Scientist: An arginine on a strand stands out at this site, beside a serine-rich loop. The target is a bacterial glucosyl-3-phosphoglycerate phosphatase: MNHLLTLDQLANRYFIMRHGQSLANLQQVIVSHPQNGVDAYGLSEQGVTQVRESVQSSSRLDSKLLIVSSDFKRARESAQIAGELLGSSNPLQFDERLRERNFGEWELTPDSAYPLIWAGDEINPDNDEKGVESPNQVMARVTALVCEYEEKISGVTMLLISHGDALQILQTAFSKQCASEHRRQQHLETAEIRALSLSKNIC

The starting antibody Fv, numbered sequentially along each chain, is: VH: QVQLQQPGAELVMPGASVKLSCKASGYTFTKHKMHWVKQRPGEGLEWIGEINTRTDHVNDNQKFKGKATLTVDKSSSTAYMQLSSLTSEDSAVYYCARKSDSLPYPSGLGYWGQGTSVTVSS VL: DIQMTQSPSSLSASLGGKVTITCKASQDIMQDLAWYQHKPGKGPRLLIHYANNLEPGIPSRFSGSGSGRDYSFSISNLEPVDIATYYCLQYFEGHTFGAGTKLELK

Here is the predicted structure of the unmutated complex.
């Protein structure tokens, strides 16, 4: 369910940023449940550096930016750094629809499981084996967020701070491709900032 | 009300350095980056770089690395560009500029100084 | 580095006519493109940003269009005050001016 399919153009500009390297990345474990990710597994020292360097080197962002972030600690800390460096005049906003894809029974297991899960996604975008949130379920919530802002405001530049799978799937939605295609989007590195553009409707 | 004031001209000797100033008024200096642009006579415009006036971070055109050094003095709302090891190729008009407030942003460079004409005499 | 190819390098046109200038980027710049008028002895004047958004105070006879890599700028109902050099600027990543287009009267 891609809520963006009904749009021909955007009233606002959207940038995305994946959180900086986190303690979950260093420990090579999946942290995707709010019980674990909201209050723990924040940025590593390298992650703080990554976010600072990425935000400072961007010539496209300024103090008028509206920042909307996942409330997971690693994303929240990334948002706090970005807001401080840009001198953002808007308060940081947090939205649970930007949380990482929930990986169900894989929670707190080695992140070497990701390729297995992604292989299933390519075959079935409703892949929910072992309680995993399907690519279509993620697409529905991240595109609902964007559509809400498209209805409420215009002329605003936004930075959406989120996670690896959530942002791969959001990019797929902006390209108006099926959620099963999310690994075919260019990989988004930790702390990387990327501009989004809405594709003309292909379907 | 946004104003960027620059001195009109500088005459300098080859091999010397010159420090160009851009005094800002009519807005909160630390909320906006300052940009610098070069125009040689009979040639087009060339972006030199930008400085974040809050953090002092510089993003510059690689072509000017080692030639131009961007700094700010927050207390006087003044941006500076130092040009080093001057040659005749550095003879040009140098502008400071700030982004427009027009939406959507980021926008183009909408507020410009009058420019400082630098002449490097032999 | 993003390169900008501006065409033509010069134009001659009659008063009251229409001219069109193009800029092509070496990559997609997502409409982060501005157009400038530059007259001798004056600083550049921003006319258009975000490919097609007219700056306050700029007459509606100026217009811009384009997306991706290909952008156009037009002046209709040409007036003597429009004699100038015109530049595009990409600001998607870093900043790159086009080489400029000198507009002259026939």

Colleague: That is target Arg13, which pairs with light-chain Asp32 and lies against light-chain Tyr50. Every structure and outcome here is a model's prediction, not a laboratory measurement.

Scientist: What happens with heavy-chain Arg54Tyr, Ser100Gly and Leu103Lys, plus light-chain Tyr50Phe?

Colleague: The variant ranks far lower. Heavy-chain Arg54 in CDR-H2 rests on target Gly87 beforehand, while the two CDR-H3 residues graze target Lys64 and Gly155. No reliable placement emerges afterwards, so no single mutation can be blamed.

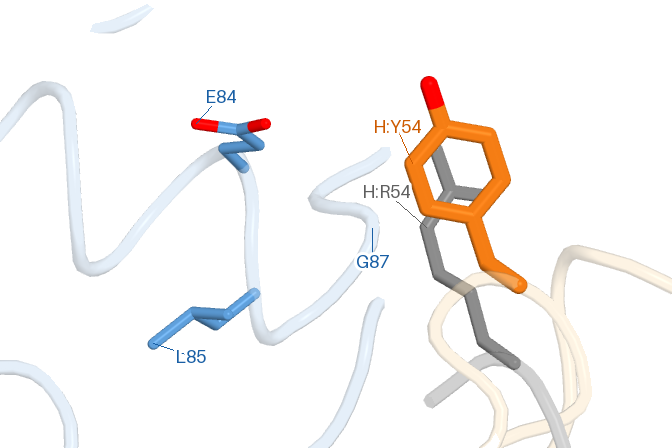
Heavy-chain Arg54Tyr near target Glu84, Leu85 and Gly87, with the old side chain gray, the new orange and target residues blue. These views use one predicted model apiece and draw its polar contacts as dashes; the text counts only contacts that most of the models share.

Scientist: And heavy-chain His57Tyr with light-chain Met30Asp, Phe92Tyr and Gly94Arg?

Colleague: The modelled interface improves, and all four enter the baseline. In CDR-L1, light-chain Asp30 trades methionine's packing on target Ala195, Leu196 and Ser197 for a salt bridge to Arg13 and a hydrogen bond to Ser197. Heavy-chain Tyr57 covers target Ser57 as well as Gln56. In CDR-L3, Tyr92 settles against target Arg60, and Arg94's backbone bonds to target Ser59. Charge pairing plausibly helps, but the credit is shared.

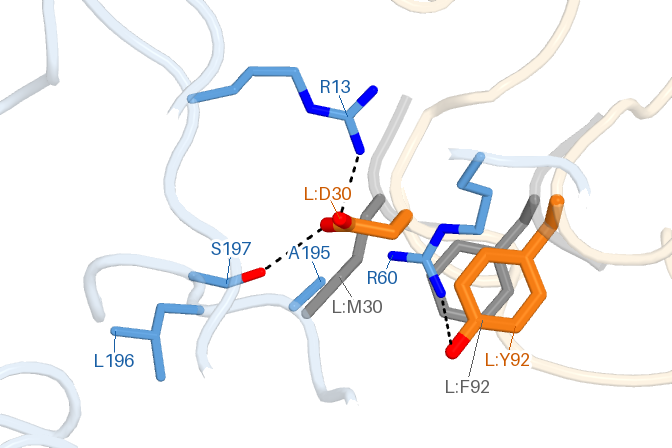
Light-chain Met30Asp and Phe92Tyr with target Arg13, Arg60 and Ser197.

Scientist: What about heavy-chain Asp101Ser?

Colleague: It is predicted to diminish binding. This CDR-H3 aspartate's salt bridge to target Lys64 becomes a hydrogen bond from neutral serine, which suggests the charge matters.

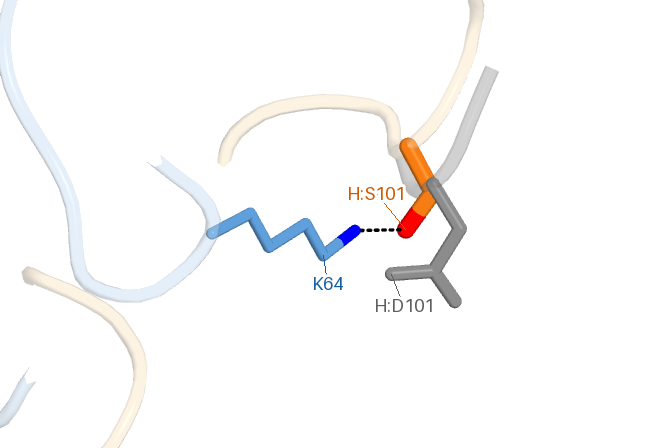
Heavy-chain Asp101Ser beside target Lys64.

Scientist: How do heavy-chain Tyr57Arg and Tyr105Trp fare?

Colleague: Far lower in the ranking. Heavy-chain Tyr105, in CDR-H3, normally lies against target Asp62 and Lys64, with its backbone bonded to Thr157. With both tyrosines replaced, the model finds no convincing arrangement, leaving their separate effects unknown.

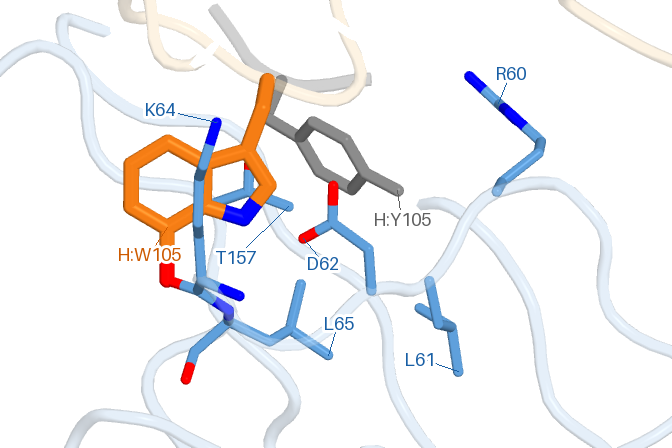
Heavy-chain Tyr105Trp among target Asp62, Lys64 and Thr157.

Scientist: Suppose heavy-chain Tyr57Arg comes with Thr55Ile and Asn59Arg, plus light-chain Arg94Lys?

Colleague: The modelled interface deteriorates sharply, again without a trustworthy structure. In the baseline, heavy-chain Thr55 touches target Leu85, and Asn59 bonds to target Ser59. Two new arginines may crowd CDR-H2, though that is conjecture.

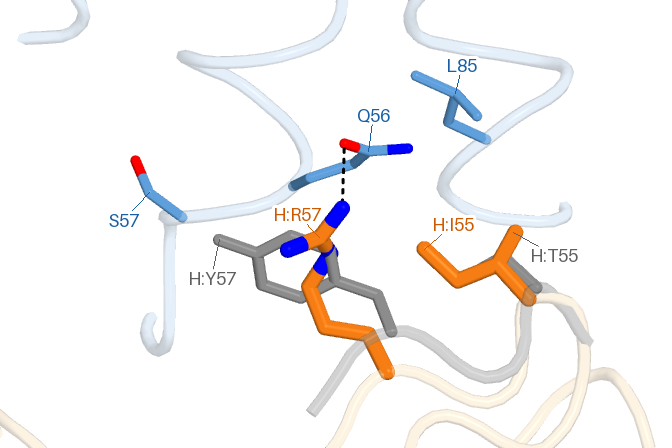
Heavy-chain Tyr57Arg and Thr55Ile near target Gln56, Ser57 and Leu85.

Scientist: What of heavy-chain Tyr105Phe and light-chain Tyr50Asn?

Colleague: That variant is predicted to bind much more weakly. Heavy-chain Phe105 keeps target Lys64 and Thr157 but leaves Asp62. In CDR-L2, Asn50 hydrogen-bonds to target Arg13 where a ring had packed, and heavy-chain bonds to target Ser59 disappear. Arginine's flat end may prefer an aromatic neighbour.

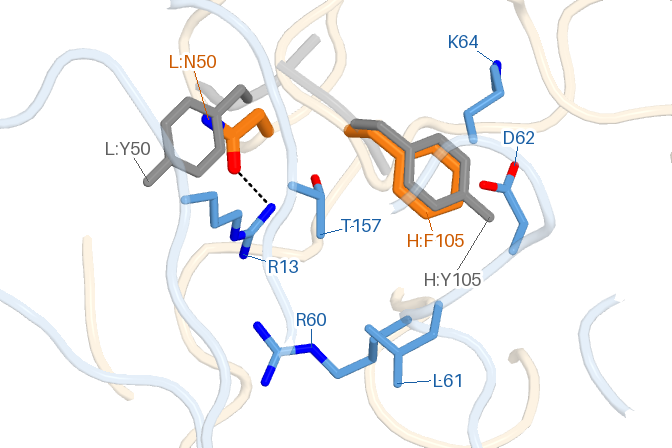
Heavy-chain Tyr105Phe and light-chain Tyr50Asn with target Arg13, Asp62 and Lys64.

Scientist: And heavy-chain Lys31Arg with light-chain Tyr91Asn?

Colleague: It ranks lower. Heavy-chain Lys31, in CDR-H1, bonds to the backbone of target Gly87 and, through its own backbone, to Ser63. Arginine gives up both and leans on target Ser89. Light-chain position 91 only skims the target either way, so the lost bonds are the likelier cause.

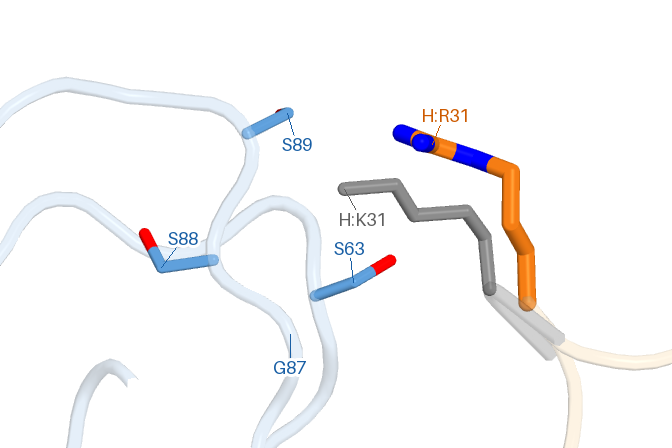
Heavy-chain Lys31Arg near target Ser63, Gly87 and Ser89.

Scientist: What do heavy-chain Lys99Arg and light-chain Glu93Asn do?

Colleague: Together they are predicted to boost binding, and both join the baseline. Heavy-chain Lys99, in CDR-H3, has no lasting contact, whereas the longer arginine hydrogen-bonds to the backbone of target Ser59. Light-chain position 93 brushes that serine before and after. The new bond is a plausible explanation, though neither mutation is isolated.

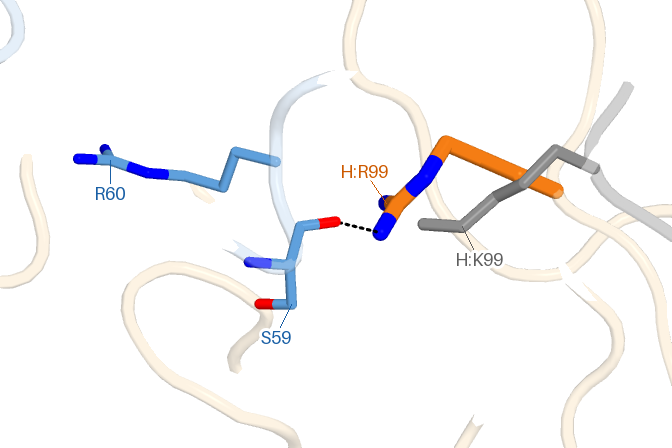
Heavy-chain Lys99Arg beside target Ser59 and Arg60.

Scientist: How about heavy-chain Ser107Met?

Colleague: The modelled interface deteriorates badly. This CDR-H3 serine makes no regular target contact, yet methionine leaves the complex without a dependable fit. Perhaps the loop needs something small here.

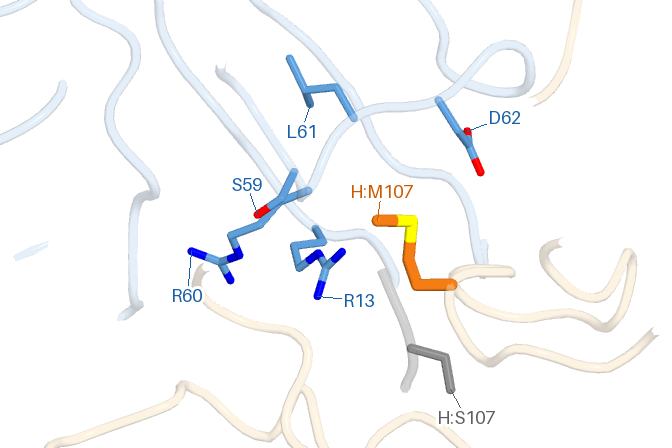
Heavy-chain Ser107Met near target Ser59, Arg60 and Asp62.

Scientist: And heavy-chain Arg99Lys and Tyr105Phe with light-chain Tyr50Val and Tyr91Arg?

Colleague: Much weaker binding is predicted. Heavy-chain Lys99 pairs with target Asp62 instead of bonding to Ser59, which light-chain Arg91 now engages. Heavy-chain Phe105 moves from target Asp62 and Lys64 toward Arg13 and Gly155, while light-chain Val50 hardly reaches Arg13. The new bonds apparently cannot offset the rearrangement.

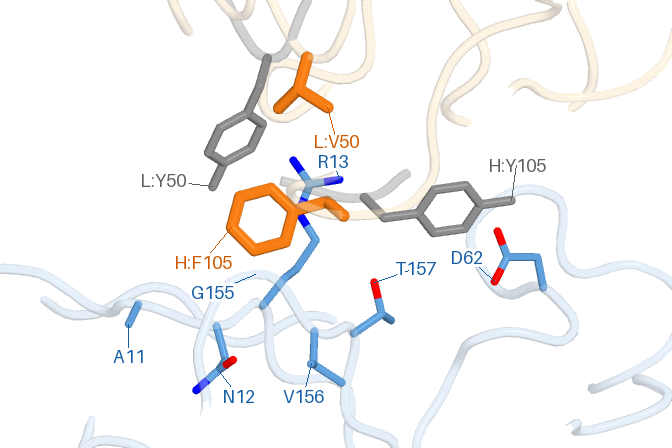
Heavy-chain Tyr105Phe and light-chain Tyr50Val with target Arg13, Asp62 and Gly155.

Scientist: What if heavy-chain Tyr105Leu accompanies Ser107Met?

Colleague: The pair ranks far lower. Heavy-chain Leu105 abandons target Asp62, Lys64 and Thr157 for Arg13, while Met107 finds no stable partner. The loop seems displaced.

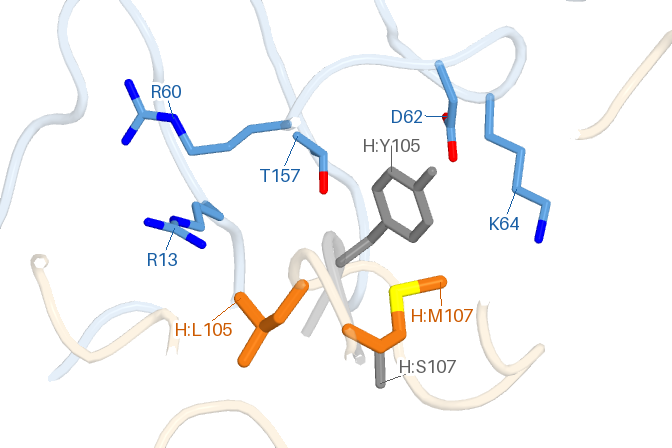
Heavy-chain Tyr105Leu and Ser107Met near target Arg13, Asp62 and Lys64.

Scientist: And heavy-chain Ser107Met with light-chain His95Phe?

Colleague: This is predicted to diminish binding greatly. The antibody shifts, light-chain position 95 in CDR-L3 loses its faint touch on target Ser59, and light-chain Asp30 releases target Ser197. Methionine is so damaging alone that phenylalanine cannot be judged.

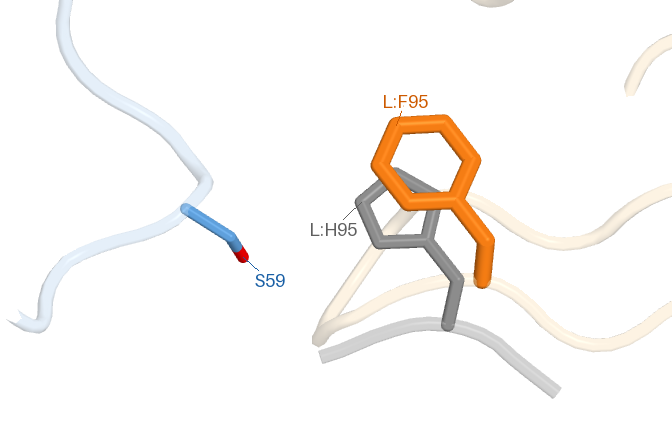
Light-chain His95Phe beside target Ser59.

Scientist: What does heavy-chain Tyr105Leu do by itself?

Colleague: The ranking is essentially unchanged, and the baseline keeps tyrosine. Leucine loses target Asp62 but preserves the packing on Lys64 and the backbone bond to Thr157. Neither ring nor hydroxyl appears essential, which points to methionine as the problem in their earlier pairing.

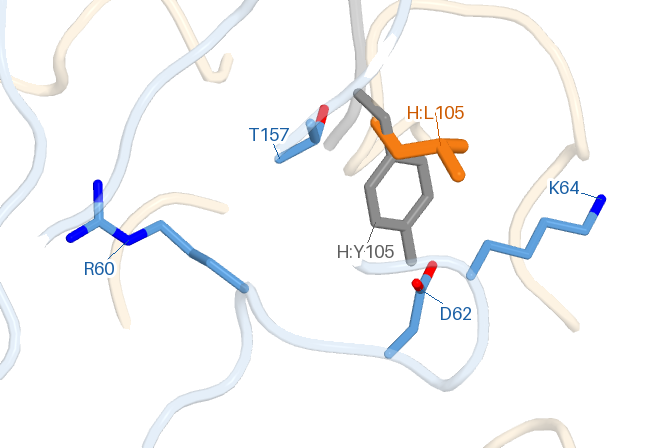
Heavy-chain Tyr105Leu with target Asp62, Lys64 and Thr157.

Scientist: How does heavy-chain Leu103Gln fare?

Colleague: It is predicted to bind more tightly and becomes the baseline. Leucine merely rests on target Gly155, whereas glutamine also hydrogen-bonds to its backbone, which glycine leaves accessible. Elsewhere, heavy-chain Tyr57 gains target Glu53, and light-chain Asp30 pairs with target Arg60.

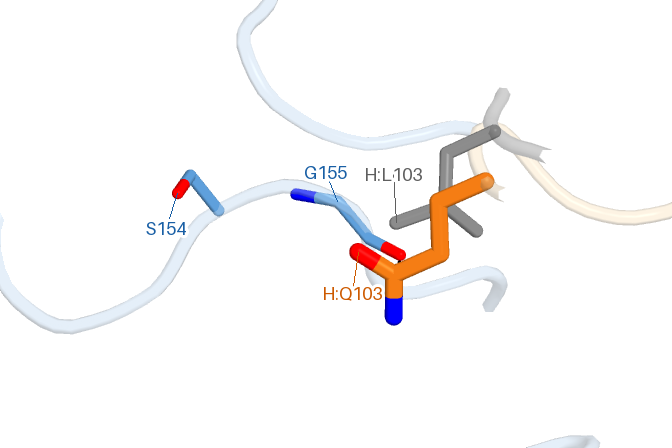
Heavy-chain Leu103Gln beside target Ser154 and Gly155.

Scientist: And heavy-chain Ser107Met on this baseline?

Colleague: It ranks far lower. Methionine now presses against target Arg60 and Asp62, but heavy-chain Lys31 loses target Ser63 and Gly87. The extra bulk probably disturbs how the antibody sits.

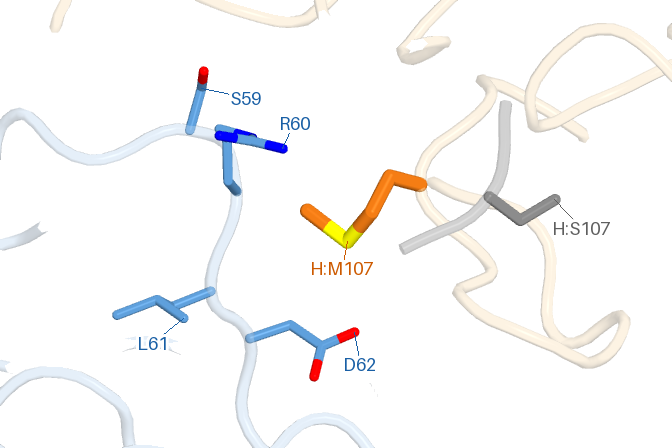
Heavy-chain Ser107Met with target Arg60 and Asp62.

Scientist: Which design is best overall?

Colleague: The one with heavy-chain His57Tyr, Lys99Arg and Leu103Gln, and light-chain Met30Asp, Phe92Tyr, Glu93Asn and Gly94Arg. It ranks far above the start, with a confidently predicted interface: VH: QVQLQQPGAELVMPGASVKLSCKASGYTFTKHKMHWVKQRPGEGLEWIGEINTRTDYVNDNQKFKGKATLTVDKSSSTAYMQLSSLTSEDSAVYYCARRSDSQPYPSGLGYWGQGTSVTVSS VL: DIQMTQSPSSLSASLGGKVTITCKASQDIDQDLAWYQHKPGKGPRLLIHYANNLEPGIPSRFSGSGSGRDYSFSISNLEPVDIATYYCLQYYNRHTFGAGTKLELK

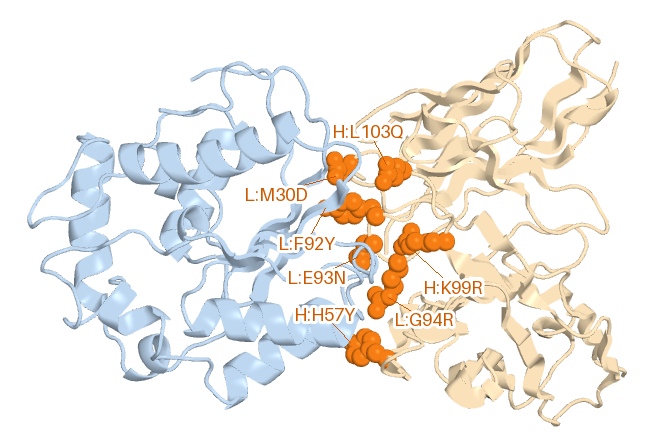
The final complex, target pale blue and binder pale orange, with changed side chains as orange spheres.

Scientist: So what does this target want?

Colleague: The predictions favor acids facing its basic residues: light-chain Asp30 and Asp32 for target Arg13 and Arg60, and heavy-chain Asp101 for target Lys64. They favor hydrogen-bond donors for its exposed backbone, with heavy-chain Lys31, Arg99 and Gln103 meeting target Gly87, Ser59 and Gly155 respectively. Tyrosines supply packing at heavy-chain 57 and light-chain 50 and 92, although their individual contributions are not isolated. Heavy-chain 105 accepts tyrosine or leucine against target Lys64.

Avoid neutralizing heavy-chain Asp101 or putting methionine's bulk at heavy-chain 107. Arginine at heavy-chain 31 or 57, and replacements for light-chain Tyr50, also deserve caution, though they fare poorly only in combinations and are never seen alone.